# Editing a nanobody against an anti-sigma factor antagonist

Our target was an anti-sigma factor antagonist from Streptosporangiales.

The target sequence: MTLIDTAPLGGATASAPAGSALTLIHLCGDIDIFTTSQLRQRLLDALDYSTGLLVLNLSQVTFCGAGGLGVLIGVQGRARARGITLALTGVPLRVARLLRITGLDRRLPIMA

The starting nanobody, numbered sequentially rather than by an antibody scheme: QVQLQESGGGLVQPGGSLRLSCAASGFTFDDYLDSWVRQAPGEGREWVSSISSRSGSTYYADSVKGRFTIARDNVKNTLYLLMDSLKSDDTAVYYCARMDLDRTGRNSWGQGTQVTVSS

Folding the sequences together gives this model.
Amino acid sequence: MTLIDTAPLGGATASAPAGSALTLIHLCGDIDIFTTSQLRQRLLDALDYSTGLLVLNLSQVTFCGAGGLGVLIGVQGRARARGITLALTGVPLRVARLLRITGLDRRLPIMA
Amino acid sequence: QVQLQESGGGLVQPGGSLRLSCAASGFTFDDYLDSWVRQAPGEGREWVSSISSRSGSTYYADSVKGRFTIARDNVKNTLYLLMDSLKSDDTAVYYCARMDLDRTGRNSWGQGTQVTVSS
Repeated sequence: MTLIDTAPLGGATASAPAGSALTLIHLCGDIDIFTTSQLRQRLLDALDYSTGLLVLNLSQVTFCGAGGLGVLIGVQGRARARGITLALTGVPLRVARLLRITGLDRRLPIMA
Repeated sequence: QVQLQESGGGLVQPGGSLRLSCAASGFTFDDYLDSWVRQAPGEGREWVSSISSRSGSTYYADSVKGRFTIARDNVKNTLYLLMDSLKSDDTAVYYCARMDLDRTGRNSWGQGTQVTVSS
């Protein structure tokens, strides 16, 4: 059973006792002013079903603007308040550079 | 699918140490994340630590940094959690899990091992 999500966001599973302690969400496409509102809502919904670690796989993300980084920061704050760790994997080089420049790579674990 | 079996739990005094083991068998993907997750009585599951299959990089929750060490023995296909300086707050059932990072994000879970820290 997948806790997420709409295609193309990929899926996760879990028959964890009370929600999902380990969840993976695949993100894809452009993360820009046209998509950030929907992305934010989907990530907040995922937090409602997560209890431990939420991993975002960015390997299929083609563009991520400042608004996208803002969504990640906001979701991280909500996750921390709920005791959930938000982490990234599959981060494209261009996105990794943006995370480094903004210092966000020190606030979000990047699991390679 | 991979099958996971934890062992090494037990009763220990505050300040003590334990080593948990998680034996993996069956097929597995090349790119995965091995994790320890714990659940205290009456609480939700809390992520403790992870180690990546590709890089071997380790990650820890703030509550255990400096006290716990995650390691993997690829020859024995066994994941370890070395717990030092144990506190009563560490009392929980500890589960190991393997997350497929490539496609599905599916987790394989062990059955759990009880760790109790009390004087």

All structures and binding effects here were computed, and none was tested by experiment.

## S52P

In the model, S52P rendered the binder stickier toward the target. The serine, in the binder's CDR2 loop, had only grazed target A112, whereas proline rested against both M111 and A112. Its nonpolar ring probably suited these residues at the target's C terminus, and it may also have stiffened the loop. This variant became the parent, our best design so far.

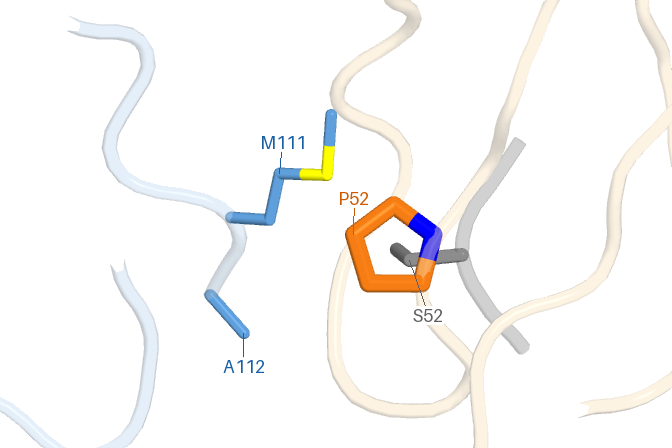
S52P beside target M111 and A112, with the old side chain gray, the new one orange and target residues blue. In every panel, a dashed line is a polar contact in that particular model; the text follows the consensus of the predictions, so the two can differ.

## P52D, D102N and N107I

For P52D with the CDR3 edits D102N and N107I, the predicted binding outlook was negative. Aspartate traded the proline's packing for a hydrogen bond to the backbone of target A112. N102 made only glancing contact, and I107 gave up the asparagine's packing and hydrogen bond at target L22. The binder also shifted, and its Y59 lost a hydrogen bond to target I110. We could not single out a cause, and the parent stayed.

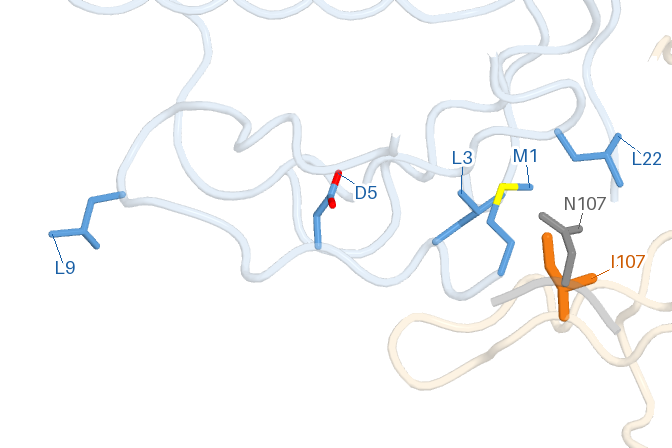
N107I with target M1, L3, D5, L9 and L22.

## R103Y

When we introduced R103Y, predicted binding held about steady. The backbone of this CDR3 arginine had hydrogen-bonded to target H26, while tyrosine only brushed L24 and H26. The backbone of binder D102 took over the bond, which may have compensated, although binder M99 and N107 lost some packing. The edit was not kept.

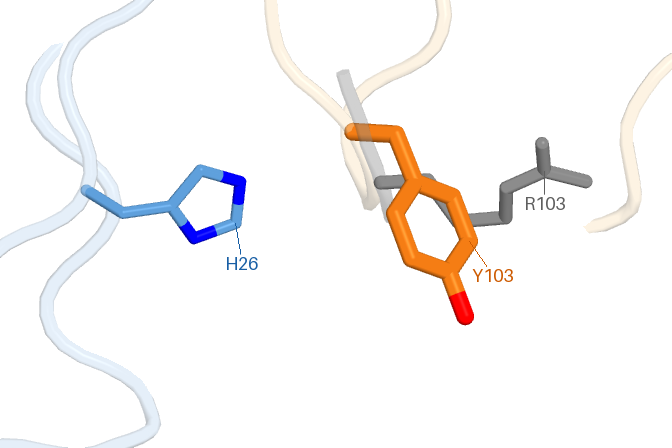
R103Y beside target H26.

## L33H

L33H made the modelled binder far less sticky. This CDR1 leucine had lain against target M111. Histidine kept that contact and added packing and a hydrogen bond with target T89, while binder Y59 lost its packing against target P109. So why the decline? Plausibly, burying a polar ring beside methionine cost more than the new bond repaid. We kept the parent.

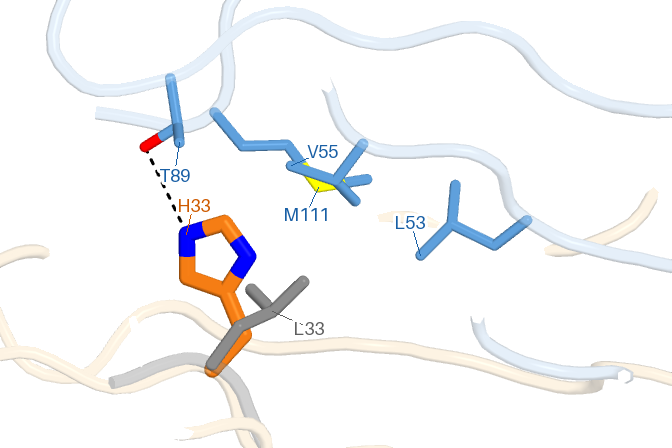
L33H among target L53, V55, T89 and M111.

## Y59P and D100L

The computed binding outlook for Y59P with D100L was roughly neutral. In CDR2, proline still met target P109 and M111 but lacked the tyrosine's hydrogen bond to the I110 backbone. In CDR3, position 100 skimmed target L24 as before. The binder shifted, gaining packing at target A21, P109 and A112 while loosening around L22 and T23. Those changes may have cancelled, and the parent remained.

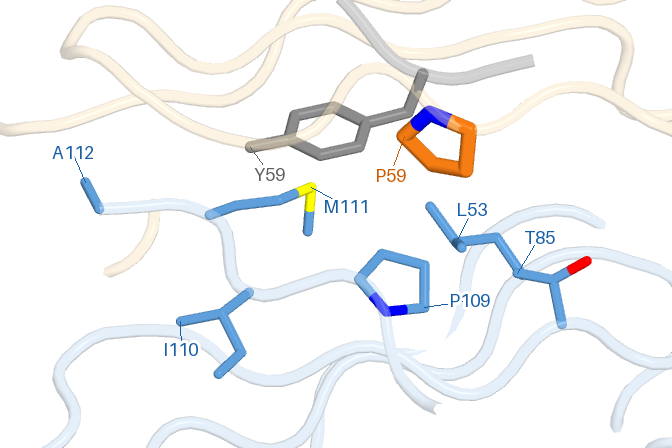
Y59P with target L53, T85 and P109 through A112.

## D102N

With D102N alone, what we saw in the prediction was essentially steady binding. The aspartate had grazed target H26, and its uncharged counterpart grazed L24, H26 and N57. Nearby, binder T104 gained packing and R103 lost its backbone hydrogen bond. The charge at this CDR3 position apparently mattered little, and the edit was set aside.

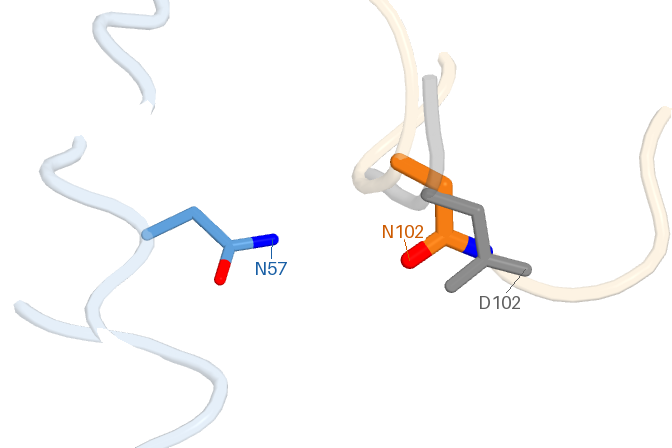
D102N near target N57.

## L33H, S35T and N107E

Together, L33H, S35T and N107E left the binder far less sticky in the model. Histidine again met target T89 and M111, and threonine in CDR1 preserved the serine's packing against target L22. Glutamate lost the asparagine's hold on L22, leaving a charge near that nonpolar side chain. Binder Y59 again came away from target P109. L33H had been very costly alone, so it could have explained much of this. Nothing was carried forward.

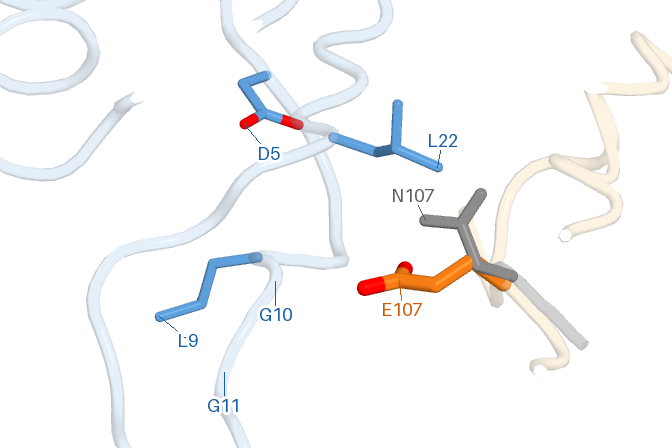
N107E with target D5, L9, G10, G11 and L22.

## S50N, D100S and R106K

For S50N, D100S and R106K, the predicted binding outlook was strongly negative. Before and after, position 50 in CDR2 lightly touched target L53 and M111, position 100 skimmed target L24, and position 106 in CDR3 had no lasting partner. These contacts did not explain the drop. It may have been indirect, since binder Y59 lost packing against target P109 and the backbone bond to target H26 moved from binder R103 to D102. The parent stood.

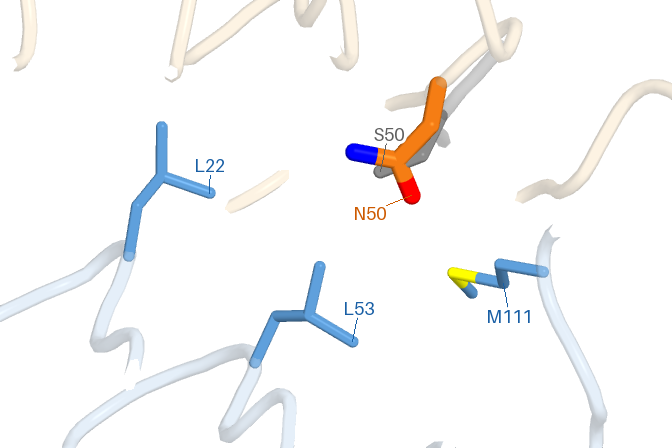
S50N near target L22, L53 and M111.

## G105N, R106N and N107I

When we introduced G105N, R106N and N107I into CDR3, computed binding hardly moved. Position 105 exchanged a faint contact with target L24 for faint ones with G10 and G11, and 106 remained unengaged. Isoleucine lost the hydrogen bond to target L22 but still packed there, suggesting that a nonpolar side chain could serve about as well. We stayed with the parent.

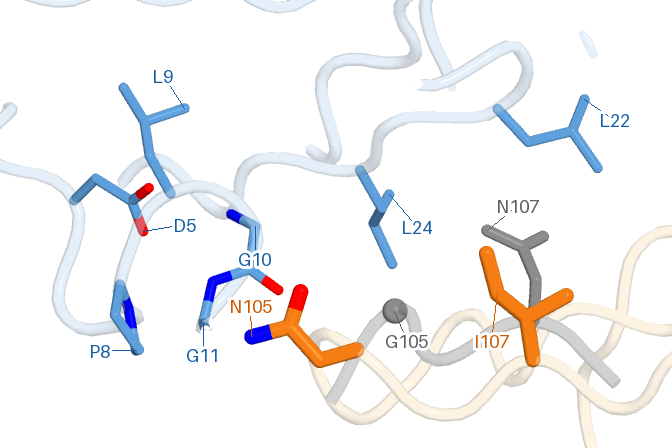
N107I and G105N with target D5, P8 through G11, L22 and L24.

## S35Y, M99Y and D100Q

S35Y, M99Y and D100Q rendered the binder far less sticky by prediction. In the parent, S35 and the CDR3 residue M99 both leaned on target L22, with M99 also reaching T23 and L24, and D100 grazing L24. The variant could not be placed reliably, so its contacts were unknown. Crowding by two aromatic rings around L22 was one possible reason, and the edits were dropped.

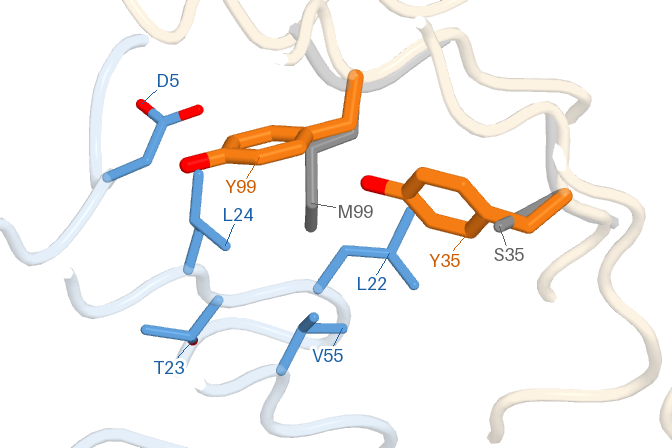
M99Y and S35Y laid onto the parent's pose, beside target D5, L22, T23, L24 and V55.

## R103Y, T104P and N107I

The modelled binding outlook for R103Y, T104P and N107I was positive. T104 had lacked a stable partner, but proline settled against target L24 and H26. Y103 brushed the same residues, with the backbone bond to H26 passing to binder D102, and I107 kept packing against target L22 without the hydrogen bond.

Recall that R103Y and N107I had each appeared in a neutral variant. That made packing and loop stiffening by proline an attractive explanation, but T104P was never tried alone, so the credit belonged to the combination. All three joined S52P in the new parent.

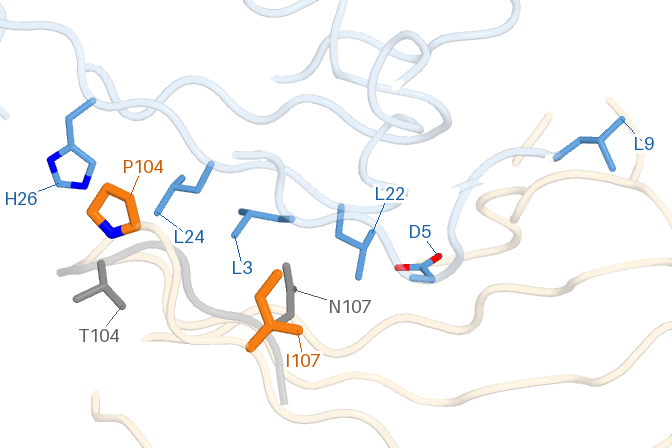
N107I and T104P with target L3, D5, L9, L22, L24 and H26.

## D31N and D100E

On introducing D31N and D100E, we saw tighter predicted binding. Position 31 in CDR1 had no persistent contact in either form, and glutamate merely skimmed target L24, as aspartate had. Their own contacts therefore offered no explanation. CDR3 may have settled differently: its Y103 now packed against target H26, and its P104 replaced D102 in the backbone bond to that histidine, though M99 let go of target T23. Both edits entered the parent.

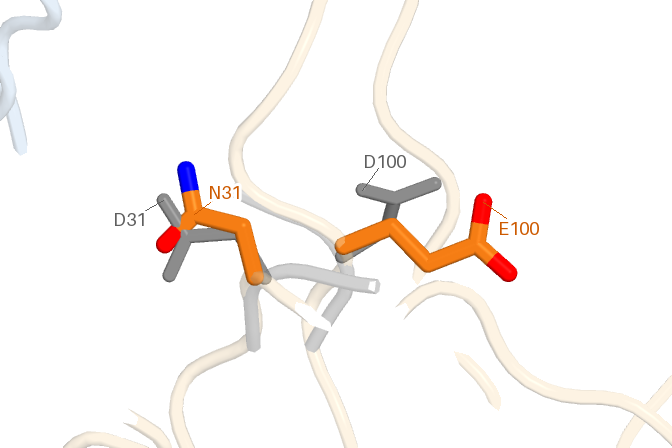
D100E and D31N, with no target residue close enough to be drawn.

## P52L, Y59N and L101M

In the model, P52L, Y59N and L101M made the binder much less sticky. Both CDR2 positions kept target M111, but L52 lost A112, and N59 lost P109 and the hydrogen bond to I110. In CDR3, M101 retained the backbone bond to target N57 and added packing against L24. A weaker grip on the target's C terminus seemed a reasonable explanation, though binder P104 also lost its bond to target H26. The parent was retained.

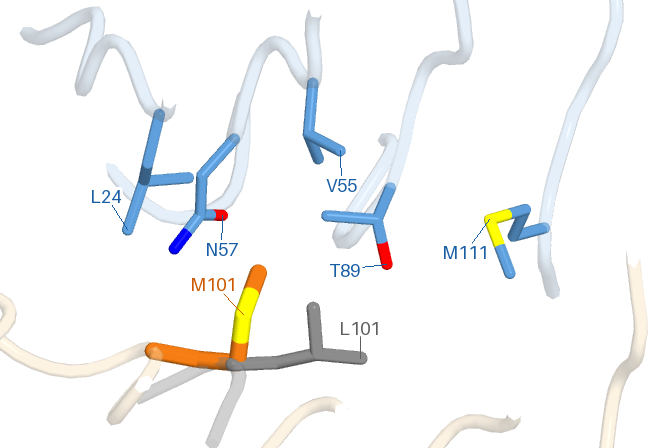
L101M among target L24, V55, N57, T89 and M111.

## D102N

The predicted binding outlook for D102N on this parent was about neutral. Aspartate had lightly touched target H26 and N57, and asparagine lightly touched only H26. As before, this side chain seemed too peripheral for its charge to matter, and D102 stayed.

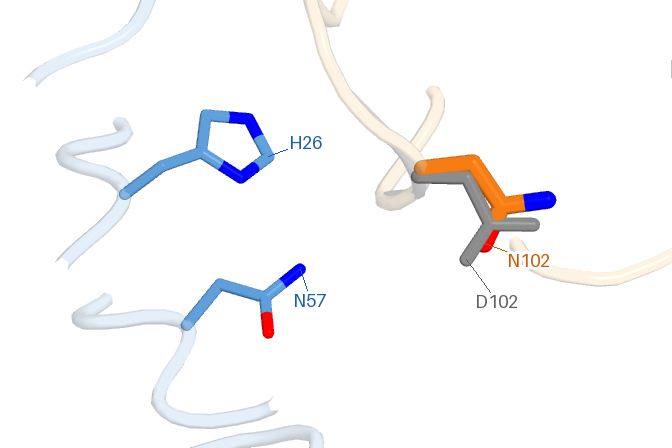
D102N beside target H26 and N57.

## S35V, E100M and L101S

When we introduced S35V, E100M and L101S, computed binding became far looser. Valine maintained the packing against target L22, and M100 made only marginal contact. S101 kept the backbone bond to target N57 and added a hydrogen bond to T89. However, the binder shifted, its V37 losing target A21 and its S55 losing a bond to target A112. Either that movement or the missing leucine bulk could have contributed. We kept the parent.

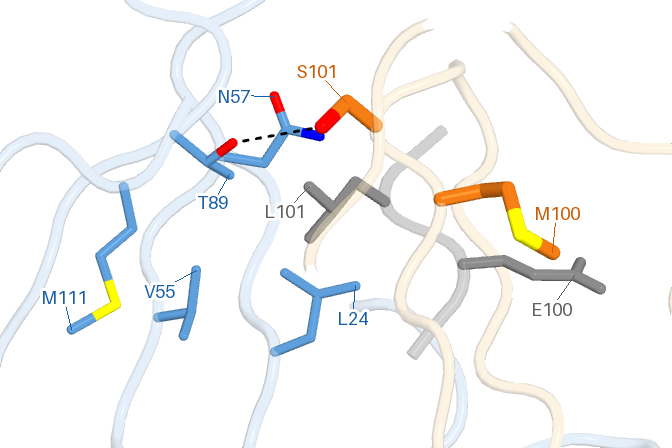
L101S and E100M with target L24, V55, N57, T89 and M111.

## L33W, Y103L and G105V

L33W, Y103L and G105V left the modelled binder far less sticky. Where leucine had met target M111, tryptophan also spread over L53, V55, A87 and T89, hydrogen-bonding to the last. L103 still packed against target H26, and V105 reached I4 and L24. But the binder moved, and its P52 lost target M111 and A112, while its W47 also lost M111. The bulkier side chains may have displaced contacts worth more than those they added. None of these edits was kept.

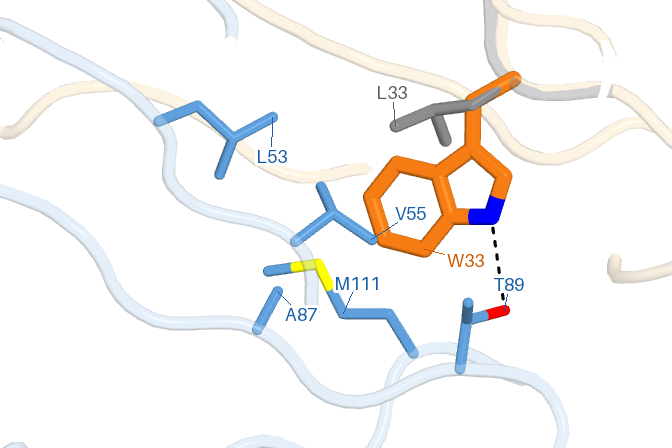
L33W with the parent laid onto the new pose, among target L53, V55, A87, T89 and M111.

## L101S

For L101S alone, the computed binding outlook was negative. The hydrogen bond to target N57 survived, as a bond made by the backbone can, so the contacts did not explain the loss. Leucine may have sheltered nearby nonpolar surface or supported the shape of CDR3 in a way that small, polar serine could not. L101 stayed.

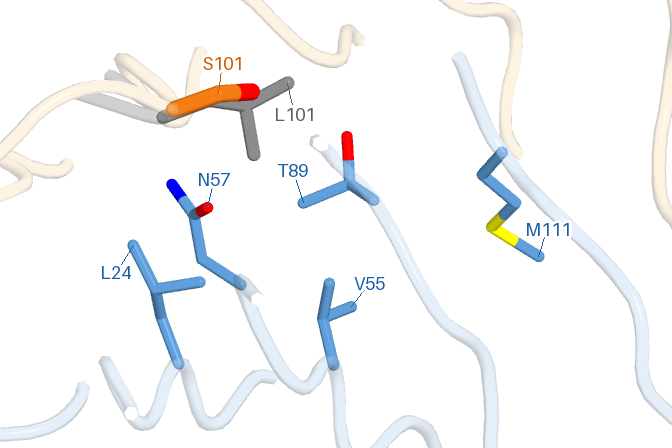
L101S among target L24, V55, N57, T89 and M111.

## L101I, Y103R and I107L

With L101I, Y103R and I107L, what we saw was far looser predicted binding. I101 preserved the backbone bond to target N57, and L107 added target L9 to its contact with L22. Arginine, however, only grazed target H26, where tyrosine had packed. Farther away, binder W47 lost target M111, and binder P52 and S55 lost their holds on A112. The CDR3 edits seemed to have disturbed the wider interface, and the parent remained.

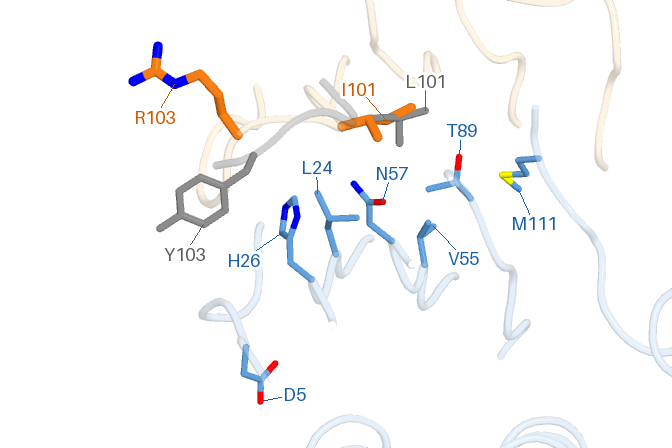
L101I and Y103R with target D5, L24, H26, V55, N57, T89 and M111.

## The resulting design

The best design overall carried D31N, S52P, D100E, R103Y, T104P and N107I. It was predicted to bind far better than the starting nanobody, with a confidently modelled interface.

Its sequence: QVQLQESGGGLVQPGGSLRLSCAASGFTFDNYLDSWVRQAPGEGREWVSSIPSRSGSTYYADSVKGRFTIARDNVKNTLYLLMDSLKSDDTAVYYCARMELDYPGRISWGQGTQVTVSS

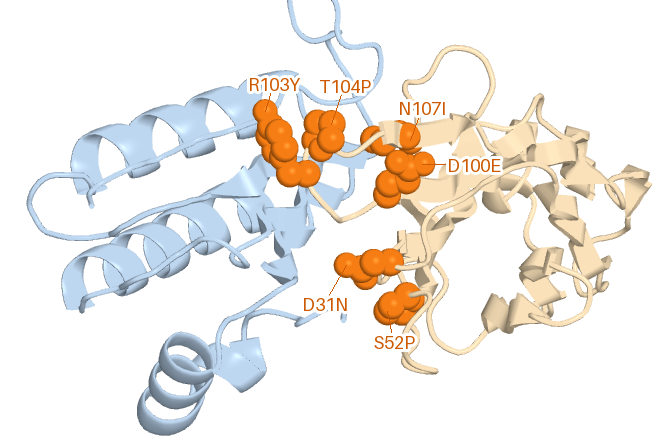
The whole complex, with the target pale blue, the binder pale orange and side chains that differ from the start as orange spheres.

## What this target wanted

The predictions favored closely fitting, largely nonpolar contact in two regions. At the target's P109 to A112, that meant binder leucine at 33, compact proline at 52 and a ring at 59 that could reach P109, supported by framework W47 and a hydrogen bond from S55.

Along the target strand from L22 to H26, they favored a small binder residue at 35, methionine at 99, and the combination of Y103, P104 and I107, with framework V37 and W109 helping to enclose target L22. Leucine was preferred at binder position 101, whose backbone bonded to target N57. Binder N31 and E100 helped as a pair for unclear reasons, while position 102 accepted aspartate or asparagine.

The clearest things to avoid in the binder were histidine at 33 and serine at 101, each unfavorable alone. Large aromatics at 33, 35 or 99 and replacements for P52 also fared poorly, though only alongside other edits. Extra contacts and hydrogen bonds did not reliably improve predicted binding, particularly when the existing packing at the target's C terminus was lost.